# Changes to an antibody Fv against an HxlR-type HTH protein

The target is an HTH hxlR-type domain-containing protein from Enterococcaceae.

Target sequence: METKKINYTLCPKFEKAFSILGKKWNGLIIDVLLEEHGQRFVELSKTIPMLSDRVLAERLKELEEEQIVKKEEHLYVLTDKGVALQESFASVKRWSEEWCDAKEA

Starting Fv, numbered sequentially along each chain: VH: EVKLVESGGGLVQPGGSLKLSCATSGFEFGIYWMYWVRQNSEKRLEWVAFIAKGGKSKFYADIVKGRFTISRDNAKNTLYLQMSRLKSEDTAMYYCTRHTVLPVSPGLATSVLGDWGQGTLVTVSA VL: DIQMTQTTSSLSASLGDRVTISCRASQDISNKLNWYQQKPDGTVKLLIFYASNLQSGVPSRFSGSGSGTDYSLTISNLEQEDIATYFCQQSDTFRFTFGGGTKLEIL

Predicted structure:
């Protein structure tokens, strides 16, 4: 039996990045905060449809542990690490505008 | 080439109003946070206001809060500063600046004011 | 807000000299300290970010150092084009604050 092995070594740093960004809702939460700095929990909850408050709270805690988000006086804000994703997200958004379909409300 | 061009400065009496504009080109304006920074006659630099890319999150230095309003028009690539109830202390050169985040090392980045306009002079005197 | 202090407001030196400009923060800013150069015509550009990192296009005779609350900018082999005012600025918060500036003159 012959199996063709792919000559690809998974980059540990890239794997870590996708363990964060590839988790459902994390990208959208970050994108909302990139759009508007400083959001109350209830504002985030209203902005992302179908994201329950329980899941939102879990994801915000995880993003804080990763030092992407922090809480200041009842507002969730991005850290410098979080804001550094801006150009990457802009590139993904341009790709999505070209290649993705979405239903209009 | 990044360009930031301020306009709208001038001479105004105390209590008056003035609106500054900053026309931008050479970068994707709508994805960057923007600042107004001023330099007084003693050459001290102080931030005045900043605005997130979406245009609703606005932050002000305490000394201008309630009197100044920062805004942006992403379709026109233009930043604004509406100044009201002007005081002599507001006399300064007003700079439009672009916030950027620069990589330092793997996993570490830092904020800078990476691009500055030439400024527009506001003089408040009787 | 975090206060930034440059105790030396003016500094005179000769061509070829080494000069050092000091900056102190009112609290630990974790190396989130930038240096800007303002030429006599008013043009401002970034020189150093994160205490010691050189911005692209800035001559290697510029260097930054420090940590915690105390930081410095060093200019080696001073040249005529280095006549300017130098400002430190903290970015530990998005409410950026600047030192009072140090004006460098050539004698």

Every structure and binding outcome here is predicted, and none has been measured.

Step 1. VH I31F comes out far behind the starting design, the first reference, in the prediction. VH I31, in CDR-H1, rests against the target's helical Q86 and A90, whereas the variant cannot be placed reliably. A rigid aromatic ring may be too bulky here.

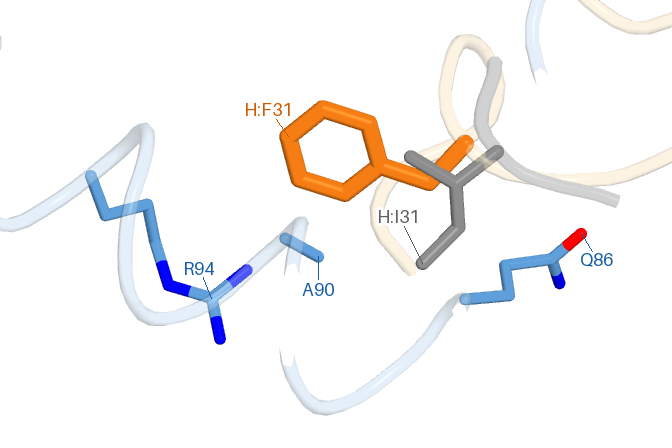
VH I31F beside target Q86, A90 and R94, with the old side chain gray, the new one orange and target residues blue. The close-ups each come from a single predicted structure, whose polar contacts are dashed; a bond that most other predictions lack is treated as absent in the text.

Step 2. With VH S57R/S111R, predicted binding is reduced. VH S57 in CDR-H2 hydrogen-bonds to the target's E36–H37 loop, and VH S111 in CDR-H3 to target D80. The variant's position is uncertain. Despite the acidic partners, arginine may be too long to replace serine at one or both sites.

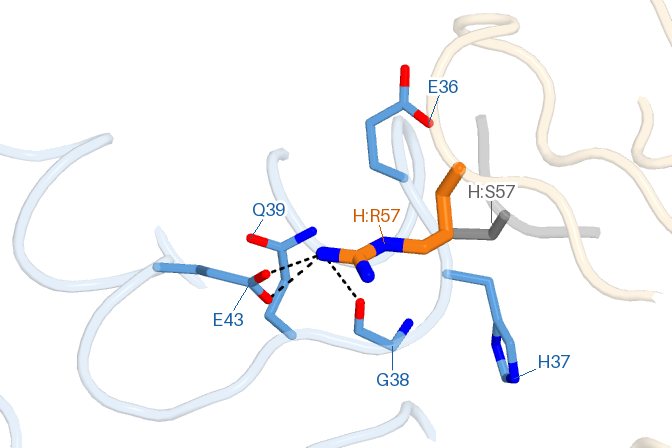
VH S57R with target E36, H37, G38, Q39 and E43.

Step 3. VH G55R/F59Q leaves predicted binding essentially unchanged. The arginine, like the glycine, only grazes target E36. The glutamine gives up the ring's contact with target H37, and VH I31 and K53 lose touch with target Q86. These contacts appear dispensable here, and the reference stands.

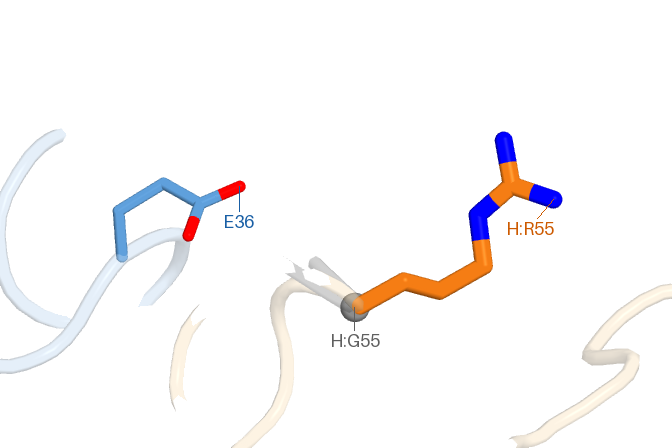
VH G55R next to target E36.

Step 4. VH Y32N/F59I/V101W is computed to be strongly unfavorable. In the reference, VH Y32 hydrogen-bonds to target E87, VH F59 meets target H37, and VH V101 lies on target V83 and A84. No dependable complex emerges. Asparagine may fall short or tryptophan may crowd the helix, but the effects cannot be separated.

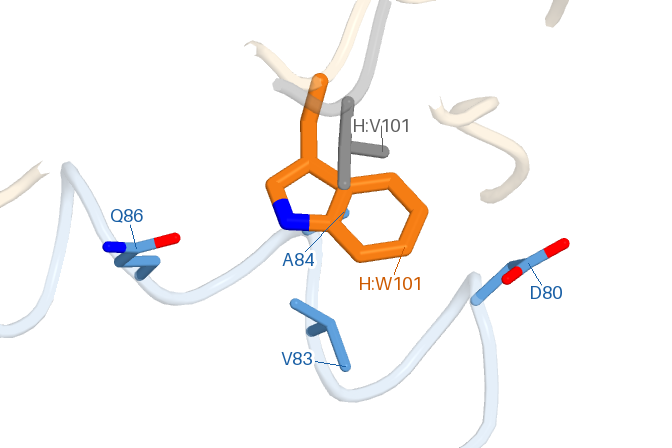
VH V101W with target D80, V83, A84 and Q86.

Step 5. VH W33Y outperforms the reference in silico. The CDR-H1 tryptophan lies against target H37 and V83; tyrosine keeps V83, touches target L34 and hydrogen-bonds to its backbone. VH F50 now reaches target H37, while VH V101 and A109 reach target D80. The smaller ring plausibly lets neighboring residues settle closer. This design becomes the reference.

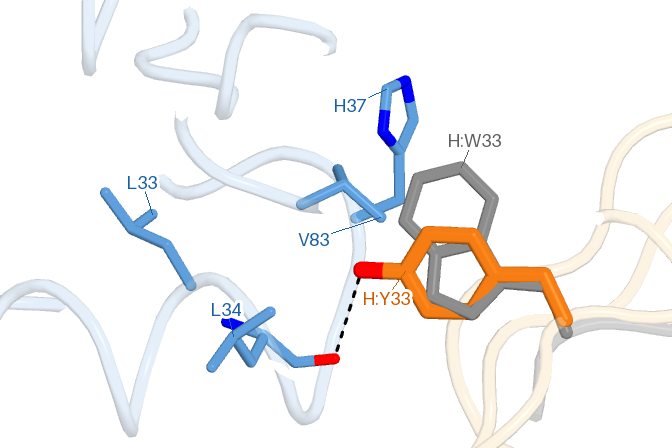
VH W33Y among target L33, L34, H37 and V83.

Step 6. VH A52L/S57L with VL F94L is much less likely to bind, by the model. All three sites face the target's E36–H37 loop, though VL F94 only brushes it, and the variant finds no well-defined placement. Leucine cannot supply the side-chain hydrogen bonding of VH S57, one possible cause.

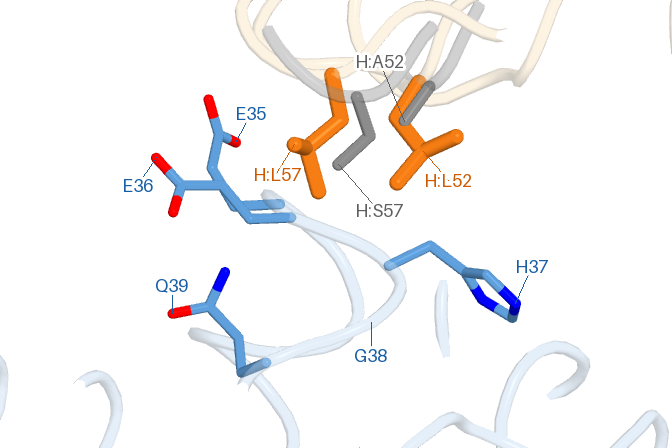
VH S57L and A52L beside target residues E35 through Q39.

Step 7. VH P106Y with VL F94P comes out behind in the prediction. The CDR-H3 tyrosine firms up a faint contact with target K13, while the CDR-L3 proline remains marginal at target H37. However, VH Y33 trades its L34 backbone bond and V83 contact on the target for H37, and VH K53 loses its salt bridge to target E35. Moving prolines may reshape the loops.

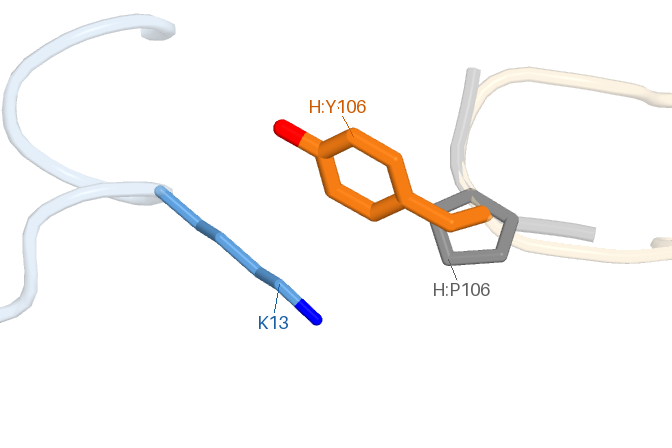
VH P106Y beside target K13.

Step 8. VH V101I underperforms in silico. Isoleucine covers the same target residues as valine, D80, V83 and A84, while VH A109 loses contact with D80. The extra methylene may nudge CDR-H3, but the contacts explain little. The reference keeps valine.

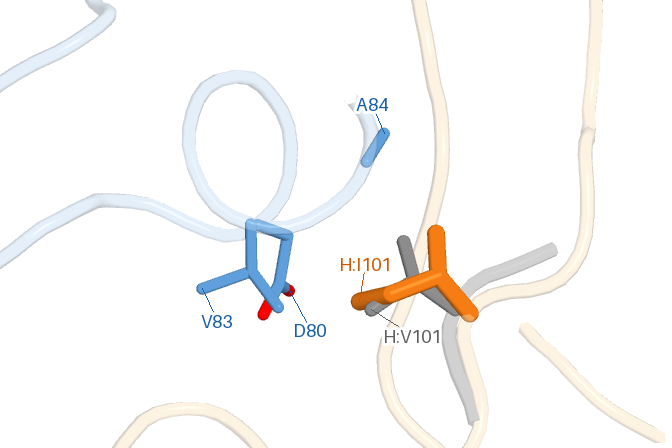
VH V101I against target D80, V83 and A84.

Step 9. Predicted binding is sharply reduced by VH Y33S/G107D, and the model cannot settle on a complex. Serine is probably too short to span target L34 and V83 as tyrosine does. The aspartate replaces a glycine that skims target K81, so added charge or lost flexibility could also contribute.

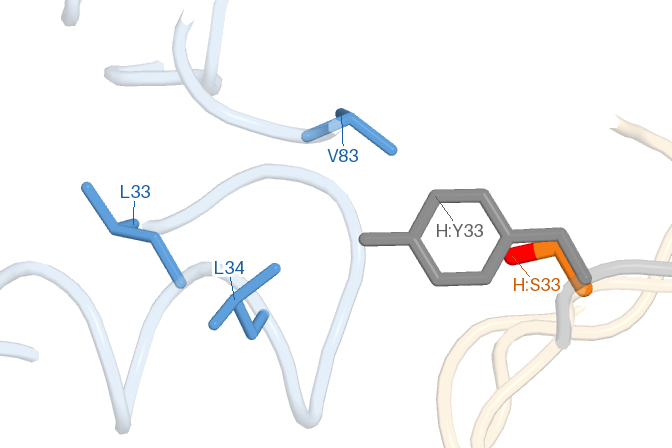
VH Y33S with target L33, L34 and V83.

Step 10. VH Y32Q/G55L/S57G is computed to be unfavorable. Glutamine loses the tyrosine's hydrogen bond to target E87, leucine remains peripheral to target E36, and glycine retains only a backbone bond to E36. VH Y33 also switches its hydrogen bond from target L34 to H37. The missing hydroxyls are a reasonable explanation, though neither is tested alone.

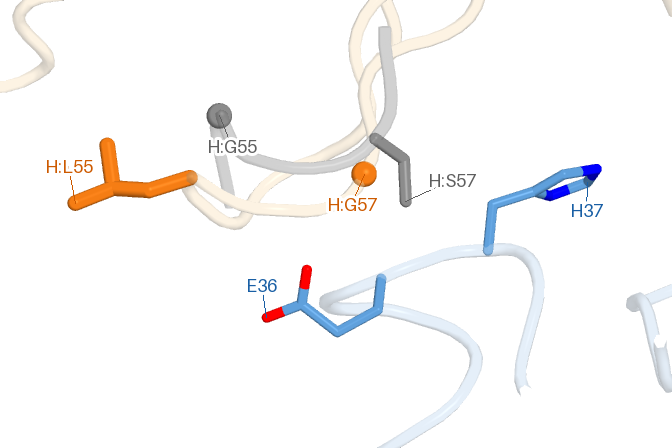
VH S57G and G55L near target E36 and H37.

Step 11. VH I31L/F59R/S111K falls far behind in the prediction, with no trustworthy binding geometry. In the reference, VH I31 fits against target Q86, E87 and A90, VH F59 against target H37, and VH S111 bonds to target D80 through backbone and side chain. As in step 2, a long cation may fit poorly at VH 111, though the other changes could be responsible.

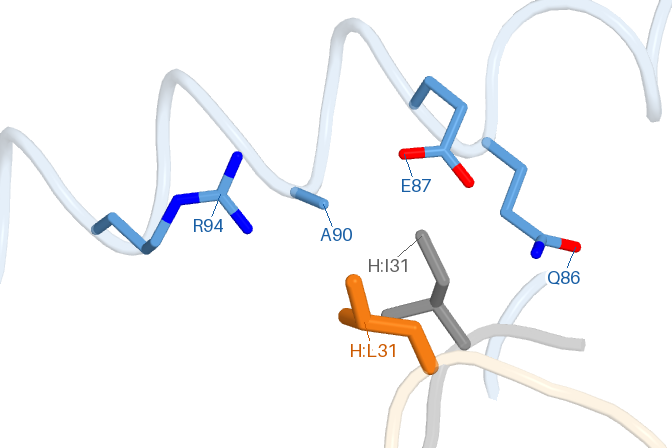
VH I31L with target Q86, E87, A90 and R94.

Step 12. VH Y33M comes out level with the reference in the prediction. Methionine touches target H37 instead of L34 and V83, VL D92 gains a backbone hydrogen bond to target K70, and VH I31 leaves target E87. The tyrosine's hydrogen bond thus seems replaceable, and being slimmer than tryptophan may matter more. Tyrosine stays.

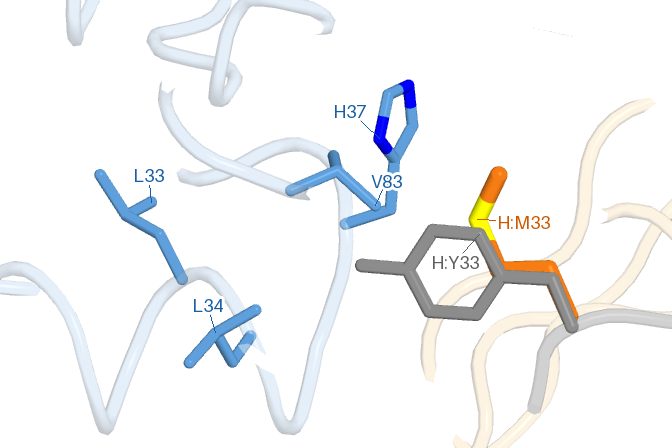
VH Y33M among target L33, L34, H37 and V83.

Step 13. With VH V101I/L102Q and VL F94Y, predicted binding is improved. The isoleucine keeps valine's contacts, and VH 102 has no lasting target contact before or after. VL Y94 now leans on target H37 and hydrogen-bonds to target D80, while VH Y32 adds contact with target Q86. Since VH V101I alone is unfavorable in the model, the new hydroxyl is a plausible but unisolated source of the gain. All three changes enter the reference.

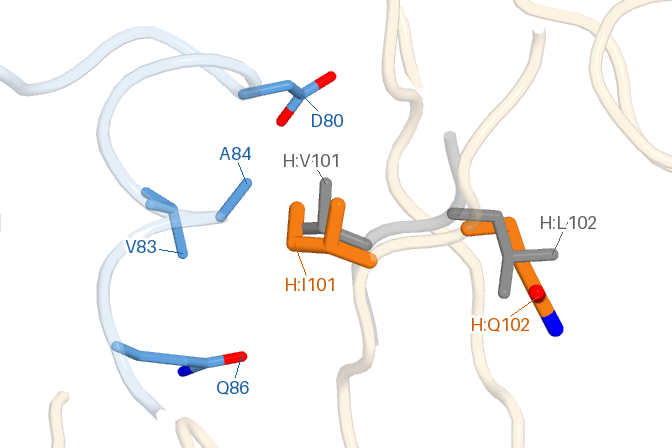
VH V101I and L102Q with target D80, V83, A84 and Q86.

Step 14. VH E28P/Y32G with VL Y94H underperforms badly in silico, and its placement is unresolved. Proline cannot form the salt bridge from VH E28 to target R94, glycine removes the tyrosine bonded to target E87, and histidine may not reach target D80. Any of these losses could matter.

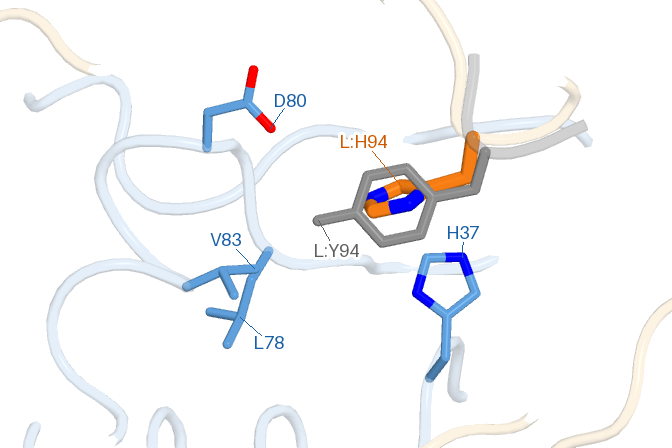
VL Y94H with target H37, L78, D80 and V83.

Step 15. VH A52Y/K53S is more likely to bind, by the model. Where alanine touches only target E36, tyrosine spans E35, E36 and H37 and hydrogen-bonds to H37, which VH F50 and VL Y94 cease to contact. Serine gives up the lysine's salt bridge to target E35, but bonds to the target's L34 backbone and removes a positive charge near target K93. Broader coverage and less repulsion may both help. The pair is carried forward.

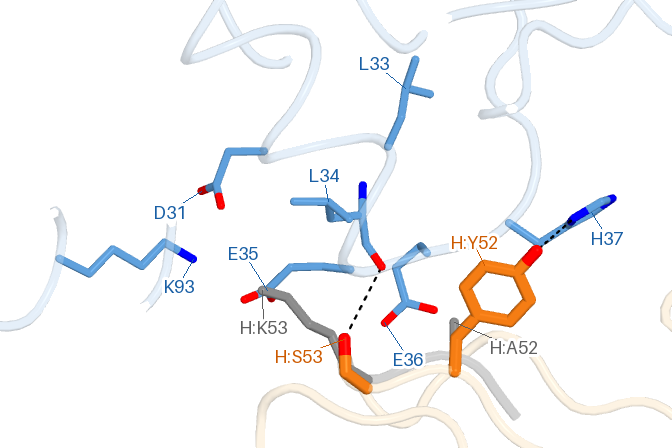
VH A52Y and K53S with target D31, L33, L34, E35, E36, H37 and K93.

Step 16. VH Y52A/S53T comes out behind in the prediction. Threonine preserves the bond to the target's L34 backbone, but alanine only skims the region tyrosine covers. VH G55 and K56 lose their backbone bonds to target E36, and VH Y33 leaves target V83 for L33 and H37. This suggests that the ring supports CDR-H2, although threonine may share the cost.

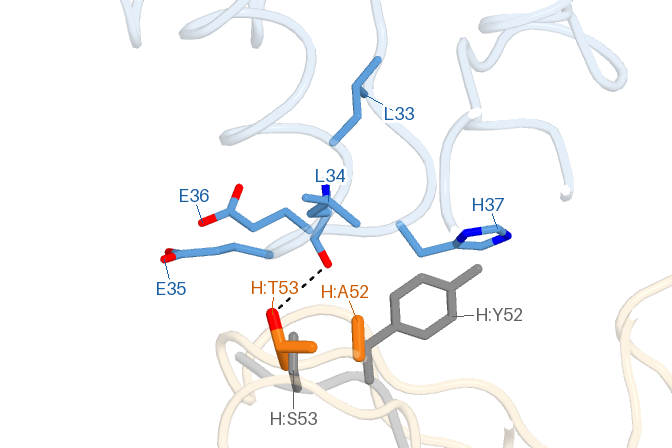
VH Y52A and S53T beside target residues L33 through H37.

The best design overall is that of step 15, carrying VH W33Y/A52Y/K53S/V101I/L102Q and VL F94Y. Its modelled interface is confident, and it comes out far ahead of the starting design in the prediction.

Final sequence: VH: EVKLVESGGGLVQPGGSLKLSCATSGFEFGIYYMYWVRQNSEKRLEWVAFIYSGGKSKFYADIVKGRFTISRDNAKNTLYLQMSRLKSEDTAMYYCTRHTIQPVSPGLATSVLGDWGQGTLVTVSA VL: DIQMTQTTSSLSASLGDRVTISCRASQDISNKLNWYQQKPDGTVKLLIFYASNLQSGVPSRFSGSGSGTDYSLTISNLEQEDIATYFCQQSDTYRFTFGGGTKLEIL

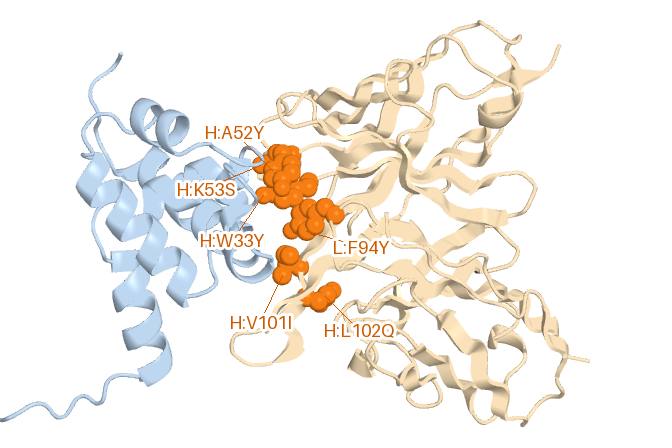
The whole final complex, with the target pale blue, the binder pale orange and side chains that differ from the start as orange spheres.

The predictions favor a binder that grips the target's L34–H37 segment and its helical face from D80 to R94, largely through uncharged hydrogen-bonding side chains. On the first, they favor tyrosine at VH 33, with methionine comparable, and tyrosine at VH 52 paired with serine at VH 53. Backbone bonds from VH 54–57 and the hydroxyl of VH S57 hold target E35–H37.

Along the helix, the favored design sets VH E28 against target R94, VH I31 against A90, and VH Y32 against E87. An aliphatic side chain at VH 101 covers target V83 and A84, with isoleucine favored only alongside its step 13 partners. The hydroxyls of VH S111 and VL Y94 engage target D80.

The clearest things to avoid, by the model, are phenylalanine at VH 31 and tryptophan at VH 33. Combined changes also argue, less directly, against shrinking VH Y32, Y33 or Y52, replacing VH S57, or putting a long cation at VH 111 merely because its target partner is acidic.